# Fitting a minibinder to a bacterial DinB family protein

How does a small helical protein hold on to a surface that is part oily and part charged? At this site on a bacterial DinB family protein, a loop carrying phenylalanine, proline and methionine lies beside helices bearing both acidic and basic groups. A binder has to cover nonpolar atoms while leaving polar ones with a partner or with access to water.

Target sequence: MSIAACRNTLDTLGKFFNRSLEAFDESDSGFAPFPGMFSVAQQVAHSAQTIDWFLVGAFDPKGMKEDWEDQELKVRAVTSLAKAKAWHDEAIQRVQEKLSNTSEADWMAPIAEKSIMGGAPRASIFETILDHAAHHRGSLAVYARCAGKTPVMPYM

Starting binder, 91 residues: GREEWERYVQDVLADRAAERMADVIDENNASDFSRADLQDVHEVAYERLKARILEAIDAGEVDKEAVGEEAIEAGLEVLEERMEEIREEKR

Backbone model:
């Protein structure tokens, strides 16, 4: 996948994700369909955290960290949709900056062996970031309906 | 076992149940209900769904798809009943 295509993919992801959030306002931050599920704000935060996790891990000499408990605690601490949205925007921006500052050869270099996705090209994270973000957009559409709201179509 | 069932609920049933509940809420004029009302109906439905899963664990049932569908249907029935109770309370 070309660097230009990756930039376009991230730009589209950001736009689609932010359109999905238009169904919610700050008073919706704490809503979840079931006890124990992530809230609206936490869904957004988890999506942002996952982007950061893929990016950091792709370039870390030790690879992807499997610090699932710490990751969940960090997400569960989020209470503001506005702050979660800012985190999501910043996470996408961090990937865009990495694209600007990193050669194609480095993007095609392998993720550290003995970690999640180990041996795959670092650029492999773009497909997984896109897939994961699409999943969270779907969940947020269901959340909006559960909250009695109308989901916003991201393509419009 | 219990762990296997908990994984199934987490990975499969919760999302499916939330989507089905969204359908029921859409069909029942969601604007009649406050945020607190909707939280109430979701909690009641979830507890019923969870009760069916616990029954399956205790009985040693093995067909997760069949049990899962029964649990969702049971939760949906209670969700609708609770929505009607709330509507009657507001009259």
């Amino acid at each position: 996948m070309s660097i230009a295509a990756c930039r376009n993919t991230l730009d589209t992801l950001g736009k689609f994700f932010n359109r999905s959030l238009e169904a919610f306002d700050e008073s919706d931050s704490g809503f979840a369909p079931f006890p124990g599920m992530f809230s609206v704000a936490q869904q957004v935060a988890h999506s942002a955290q996952t982007i950061d996790w893929f990016l950091v891990g792709a370039f870390d000499p030790k690879g992807m960290k499997e610090d699932w408990e710490d990751q969940e605690l960090k997400v569960r601490a989020v209470t503001s949709l506005a702050k979660a949205k800012a985190w999501h925007d910043e996470a996408i921006q961090r990937v865009q900056e990495k694209l600007s500052n990193t050669s194609e050869a480095d993007w095609m270099a392998p993720i550290a062996e003995k970690s999640i996705m180990g041996g795959a090209p670092r650029a492999s994270i773009f497909e997984t970031i896109l897939d994961h973000a699409a999943h969270h957009r779907g969940s947020l559409a269901v959340y909006a309906r559960c909250a009695g709201k109308t989901p916003v179509m991201p393509y419009m | 076992g219990r762990e296997e069932w908990e994984r199934y609920v987490q990975d499969v049933l919760a999302d499916r149940a939330a989507e089905r509940m969204a359908d029921v809420i859409d069909e029942n004029n969601a604007s009649d209900f406050s945020r607190a009302d909707l939280q109430d109906v979701h909690e009641v439905a979830y507890e019923r769904l969870k009760a069916r899963i616990l029954e399956a664990i205790d009985a040693g049932e093995v067909d997760k798809e069949a049990v899962g569908e029964e649990a969702i249907e049971a939760g949906l029935e209670v969700l609708e009943e609770r929505m009607e109770e709330i509507r009657e309370e507001k009259r």

All structures and binding outcomes here come from computer modelling, with nothing measured in the lab. Each trial makes substitutions in the current lead, the best binder so far, and is compared with it.

## Trial 1

How does the binder fare with tyrosine in place of Glu19 and serine in place of Ala22? Both sit in its first helix, where Glu19 touches the target's Val142 and Ala22 rests against the target's Arg145.

Result: It probably underperforms the starting design, which remains the lead. The model finds no reliable bound arrangement. A bulky ring or a new hydroxyl may fit poorly against the target helix, but the two effects cannot be separated.

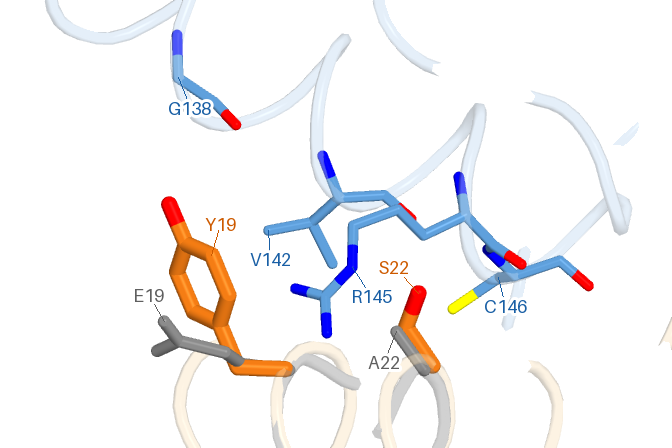
Tyrosine in place of Glu19 and serine in place of Ala22 near the target's Val142 and Arg145, with old side chains gray, new ones orange and target residues blue. The close-ups each come from a single predicted structure, whose polar contacts are dashed; the text counts only contacts that most of the models share.

## Trial 2

Could leucine in place of His42 weaken the interaction? From the binder's second helix, this histidine touches the target's Phe31, Pro33 and Cys146 and hydrogen-bonds to the backbone of the last two.

Result: Unlikely; it should strengthen it greatly, and this variant becomes the lead. Leu42 lies against the target's Phe34 and Cys146, and the binder's Ala18 now reaches Phe34 too. A nonpolar side chain seems to suit this oily spot well enough to outweigh the lost hydrogen bonds.

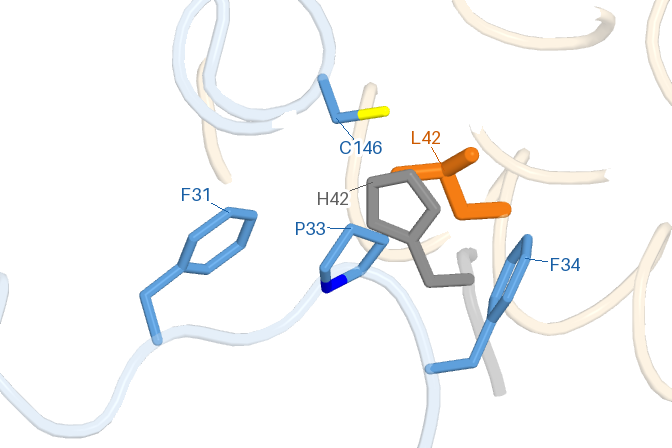
Leucine in place of His42, with the target's Phe31, Pro33, Phe34 and Cys146.

## Trial 3

Could lysine in place of Ser31 cost the binder some of its grip? This serine, in a binder loop, has no lasting contact with the target.

Result: No, the predicted grip stays about as before, and the lead is unchanged. Lysine finds no consistent partner either, so its charge probably stays in water.

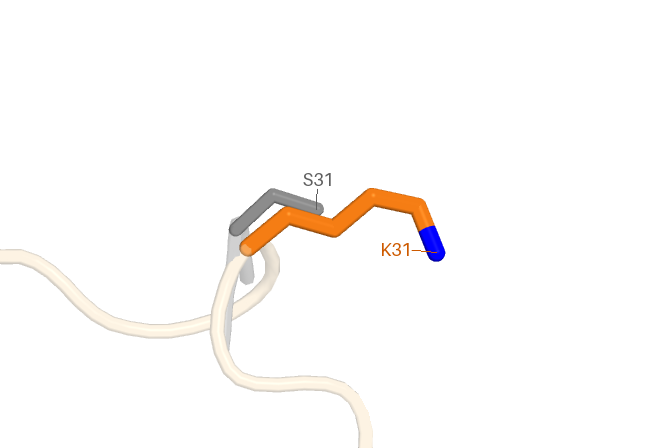
Lysine in place of Ser31, with no target residue near enough to show.

## Trial 4

How do methionine in place of Gln10 and aspartate in place of Ala17 affect the binder? In the first helix, Gln10 only grazes the target's Gly36, Glu72 and Arg76, while Ala17 sits against the target's Phe34.

Result: The variant probably falls far short of the current lead and is dropped. No convincing complex emerges. Pressing a carboxylate against a phenyl ring is a plausible cause, though methionine may contribute.

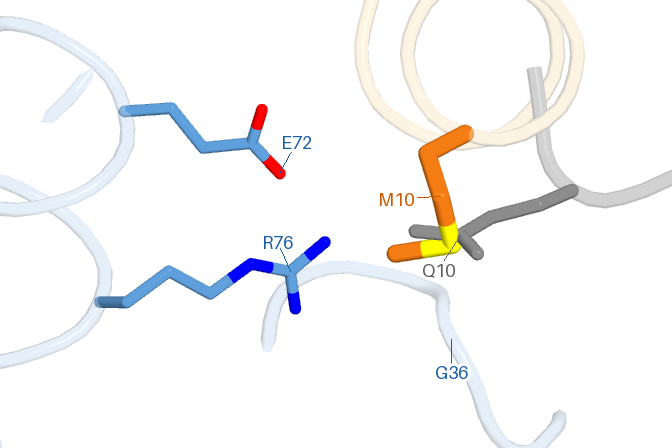
Methionine in place of Gln10, with the target's Gly36, Glu72 and Arg76.

## Trial 5

Could phenylalanine in place of Ala14 and glutamine in place of Glu43 weaken the interaction? Ala14, in the first helix, touches the target's Met37; Glu43, in the second, has no regular partner on the target.

Result: Unlikely; the pair should strengthen it, and both substitutions join the lead. Phe14 covers the target's Phe34 as well as Met37, although the binder's Ala18 and Leu42 lose touch with Phe34. Gln43 makes no lasting contact. Extra nonpolar coverage is a reasonable explanation, but removing the charge could also matter.

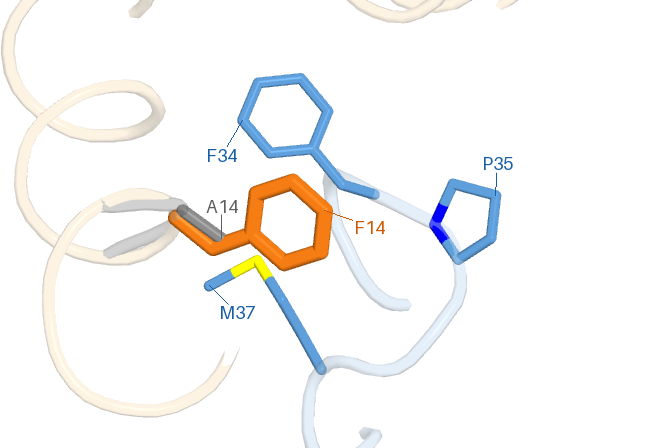
Phenylalanine in place of Ala14, with the target's Phe34, Pro35 and Met37.

## Trial 6

Could isoleucine in place of Ala17 cost the binder some grip? The alanine's methyl group meets the target's Phe34.

Result: Yes, the predicted grip loosens sharply, so alanine stays. The model cannot place this variant with confidence. Isoleucine is nonpolar too, which suggests a problem of space: the helix may sit too close to Phe34 for anything much larger than a methyl.

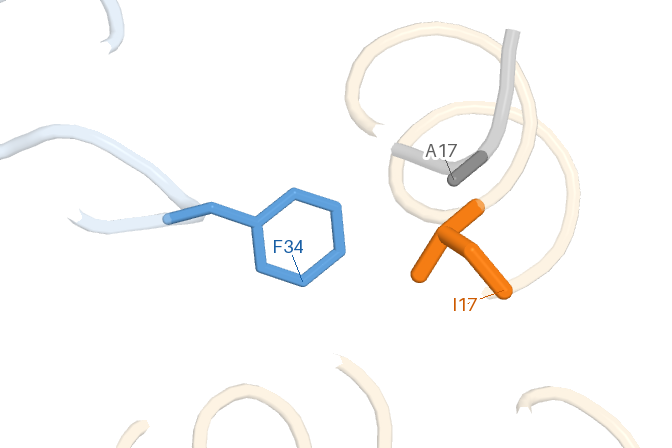
Isoleucine in place of Ala17, with the target's Phe34.

## Trial 7

How does the binder fare with aspartate in place of Phe14 and phenylalanine in place of Glu19? Phe14 lies on the target's Phe34 and Met37, and Glu19 on its Val142.

Result: It probably underperforms the current lead by a wide margin, and neither substitution is kept. Asp14 merely brushes the target's Met37 and Phe38, and Phe19 skims its Val142 and Arg145. The binder's Leu42 regains Phe34. Trading a ring for a charge beside the oily loop looks costly, but either substitution could be responsible.

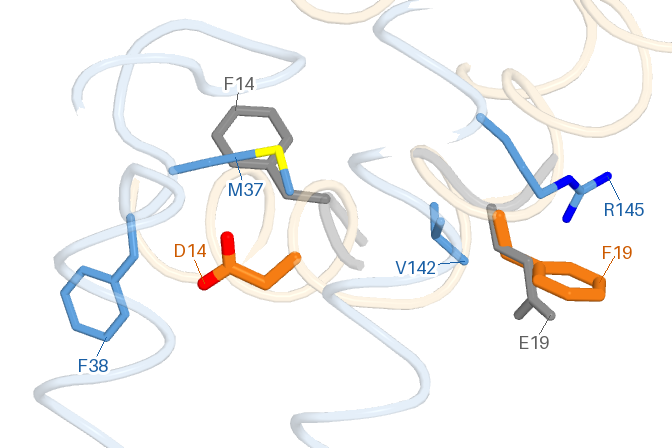
Aspartate in place of Phe14 and phenylalanine in place of Glu19, with the target's Met37, Phe38, Val142 and Arg145.

## Trial 8

Could proline in place of Asp15 and threonine in place of Asp26 weaken the interaction? Both are in the first helix, where Asp15 grazes the target's Met37 and Asp26 forms a salt bridge with the target's Arg145.

Result: Unlikely; predicted binding stays similar, and the lead stands. Pro15 still grazes Met37, Thr26 only just reaches Arg145, and the binder's Leu42 picks up the target's Phe31. Proline often disturbs helices, yet no net penalty appears. The salt bridge may be dispensable, perhaps because the binder's Asp23 also pairs with Arg145.

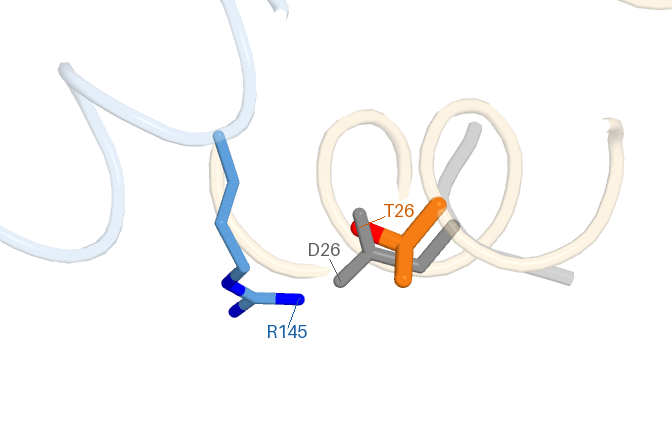
Threonine in place of Asp26, with the target's Arg145.

## Trial 9

Could leucine in place of Met21 and asparagine in place of Leu42 cost the binder some grip? Met21, in the first helix, rests on the target's Phe34, and Leu42 on its Cys146.

Result: Yes, the modelled grip is far looser, and both are discarded. Leu21 touches Phe34 and Cys146, while Asn42 makes only glancing contact with the target's Phe31, Pro33, Phe34 and Cys146. Since leucine also outdoes histidine at 42, the polar amide is the likelier cause, though it is not tested alone.

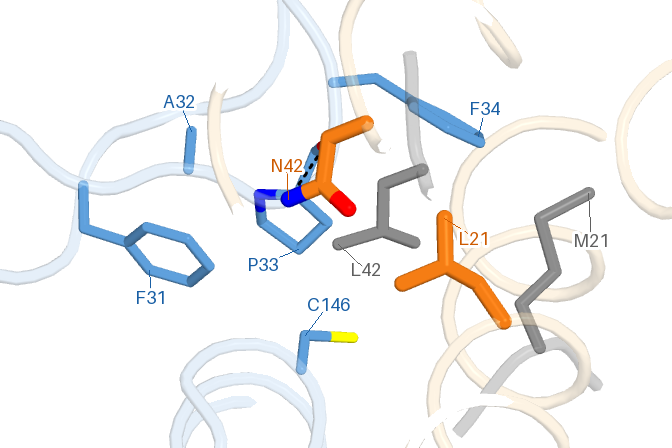
Leucine in place of Met21 and asparagine in place of Leu42, with the target's Phe31, Pro33, Phe34 and Cys146.

## Trial 10

How does asparagine in place of Arg35 affect the binder? This second-helix arginine forms a salt bridge with the target's Asp28 but also lies near the target's positively charged Lys149.

Result: The variant probably underperforms the current lead, so arginine remains. Asn35 hydrogen-bonds to the backbone of the target's Ala147. That bond, and any relief from repulsion, apparently cannot make up for the lost ion pair.

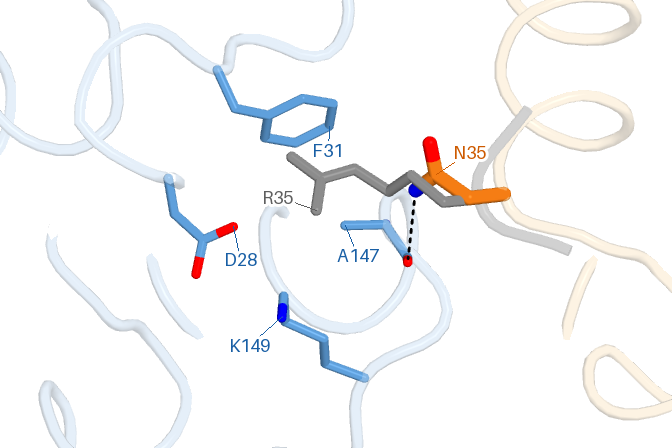
Asparagine in place of Arg35, with the target's Asp28, Phe31, Ala147 and Lys149.

## Trial 11

Could glutamine in place of Ala22 weaken the interaction? The alanine sits against the target's Arg145.

Result: Yes, it likely weakens it severely, and the lead keeps alanine. No dependable binding arrangement is found. There may be little room for a larger, polar group between the helices, which would also fit the serine variant in trial 1.

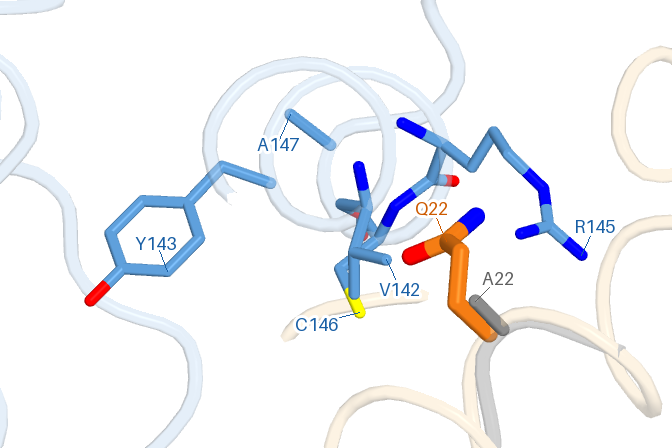
Glutamine in place of Ala22, with the target's Val142, Tyr143, Arg145 and Cys146.

## Trial 12

Could tyrosine in place of Ala17 and glutamate in place of Asp26 cost the binder some grip? Ala17 touches the target's Phe34, and Asp26 pairs with its Arg145.

Result: Yes, the predicted grip loosens drastically, and the lead is unchanged. The model settles on no trustworthy complex. Glutamate preserves the charge, so suspicion falls on tyrosine: crowding at 17 would fit the aspartate and isoleucine variants too. This pair alone cannot prove it.

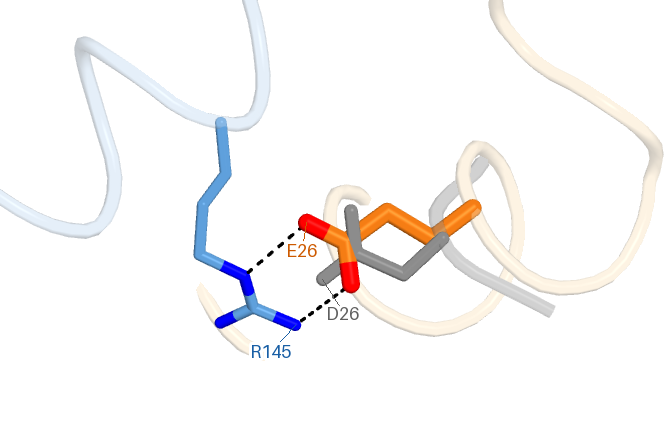
Glutamate in place of Asp26, with the target's Arg145.

## Trial 13

How does isoleucine in place of Phe14 affect the binder? The ring currently spans the target's Phe34 and Met37.

Result: It probably underperforms the current lead, which keeps phenylalanine. Ile14 touches the same two residues, while the target's Phe34 gains the binder's Ala18 and Leu42 and loses Ala17. These contacts do not clearly explain the decline; a broad, flat ring may simply cover the loop better than a branched chain.

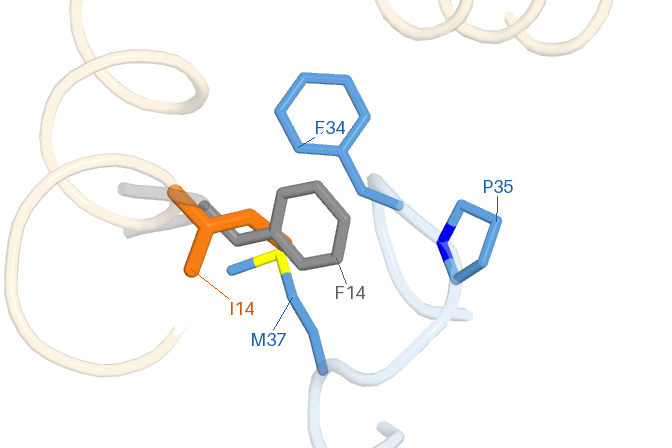
Isoleucine in place of Phe14, with the target's Phe34, Pro35 and Met37.

## Trial 14

Could aspartate in place of Glu19 weaken the interaction? The glutamate leans on the target's Val142.

Result: Yes, it likely weakens it, so glutamate stays. Asp19 retains Val142 and even adds a salt bridge to the target's Arg145, so the contacts do not account for the loss. Aspartate's lower preference for helices is one possibility.

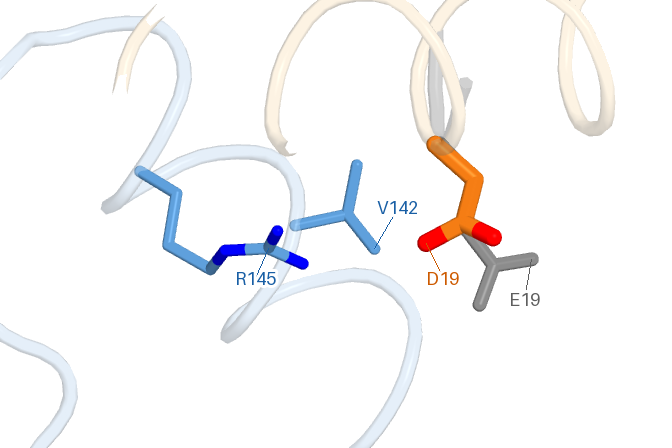
Aspartate in place of Glu19, with the target's Val142 and Arg145.

## Trial 15

Could valine in place of Ala18 and alanine in place of Val41 cost the binder some grip? Ala18, in the first helix, touches the target's Pro33; Val41, in the second, has no persistent target contact.

Result: No, the predicted grip tightens, and both enter the lead. Val18 reaches the target's Pro33, Phe34 and Met37, while Ala41 stays out of contact. The binder's Ile25 gains contact with the target's Cys146, its Arg35 hydrogen-bonds to the target's Ser27 backbone, and its Glu19 leaves Val142. Valine plausibly fills spare room by the loop, though Ala41 could help the helices settle.

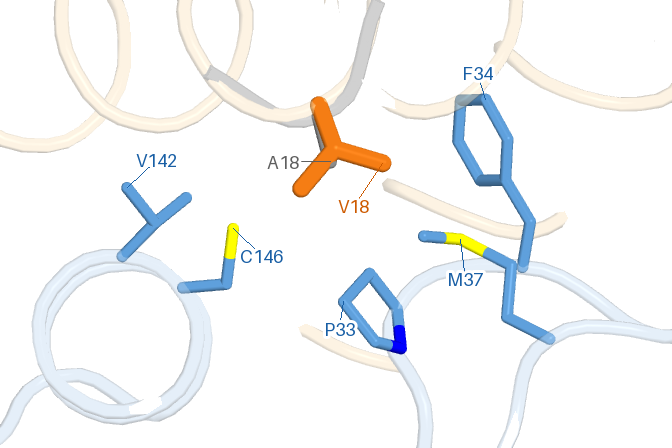
Valine in place of Ala18, with the target's Pro33, Phe34, Met37, Val142 and Cys146.

## What the target asks of a binder

The best design is the lead after trial 15, carrying Phe14, Val18, Ala41, Leu42 and Gln43. It is predicted to bind far better than the starting design, with a confidently modelled interface.

Final sequence: GREEWERYVQDVLFDRAVERMADVIDENNASDFSRADLQDALQVAYERLKARILEAIDAGEVDKEAVGEEAIEAGLEVLEERMEEIREEKR

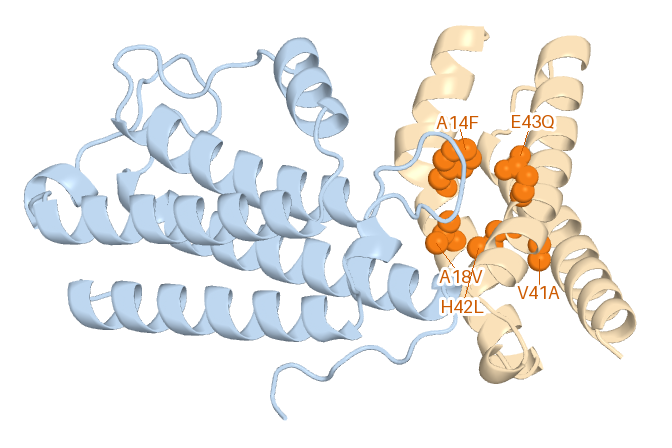
The whole final complex, with the target pale blue, the binder pale orange and side chains that differ from the start as orange spheres.

The predictions favor nonpolar coverage of the target's loop at Pro33, Phe34 and Met37, with side chains sized to each position. On the binder, that means an aromatic ring at 14, leucine at 42 and probably valine at 18. Met21 and Tyr46 also contact the target's Phe34, while Ile25 and Leu38 cover its Cys146 and Ala147, although their individual contributions are untested.

At the polar edge, the predictions favor the binder's Arg35 opposite the target's Asp28, and glutamate over aspartate at binder position 19. The binder's Asp23 and Asp26 both pair with the target's Arg145, but the bridge from 26 appears expendable.

Above all, the predictions favor keeping alanine at binder positions 17 and 22, where space seems tight. They argue against bulk at either, against polar side chains at 42 and probably against charge at 14. An added hydrogen bond or salt bridge does not by itself mean better predicted binding.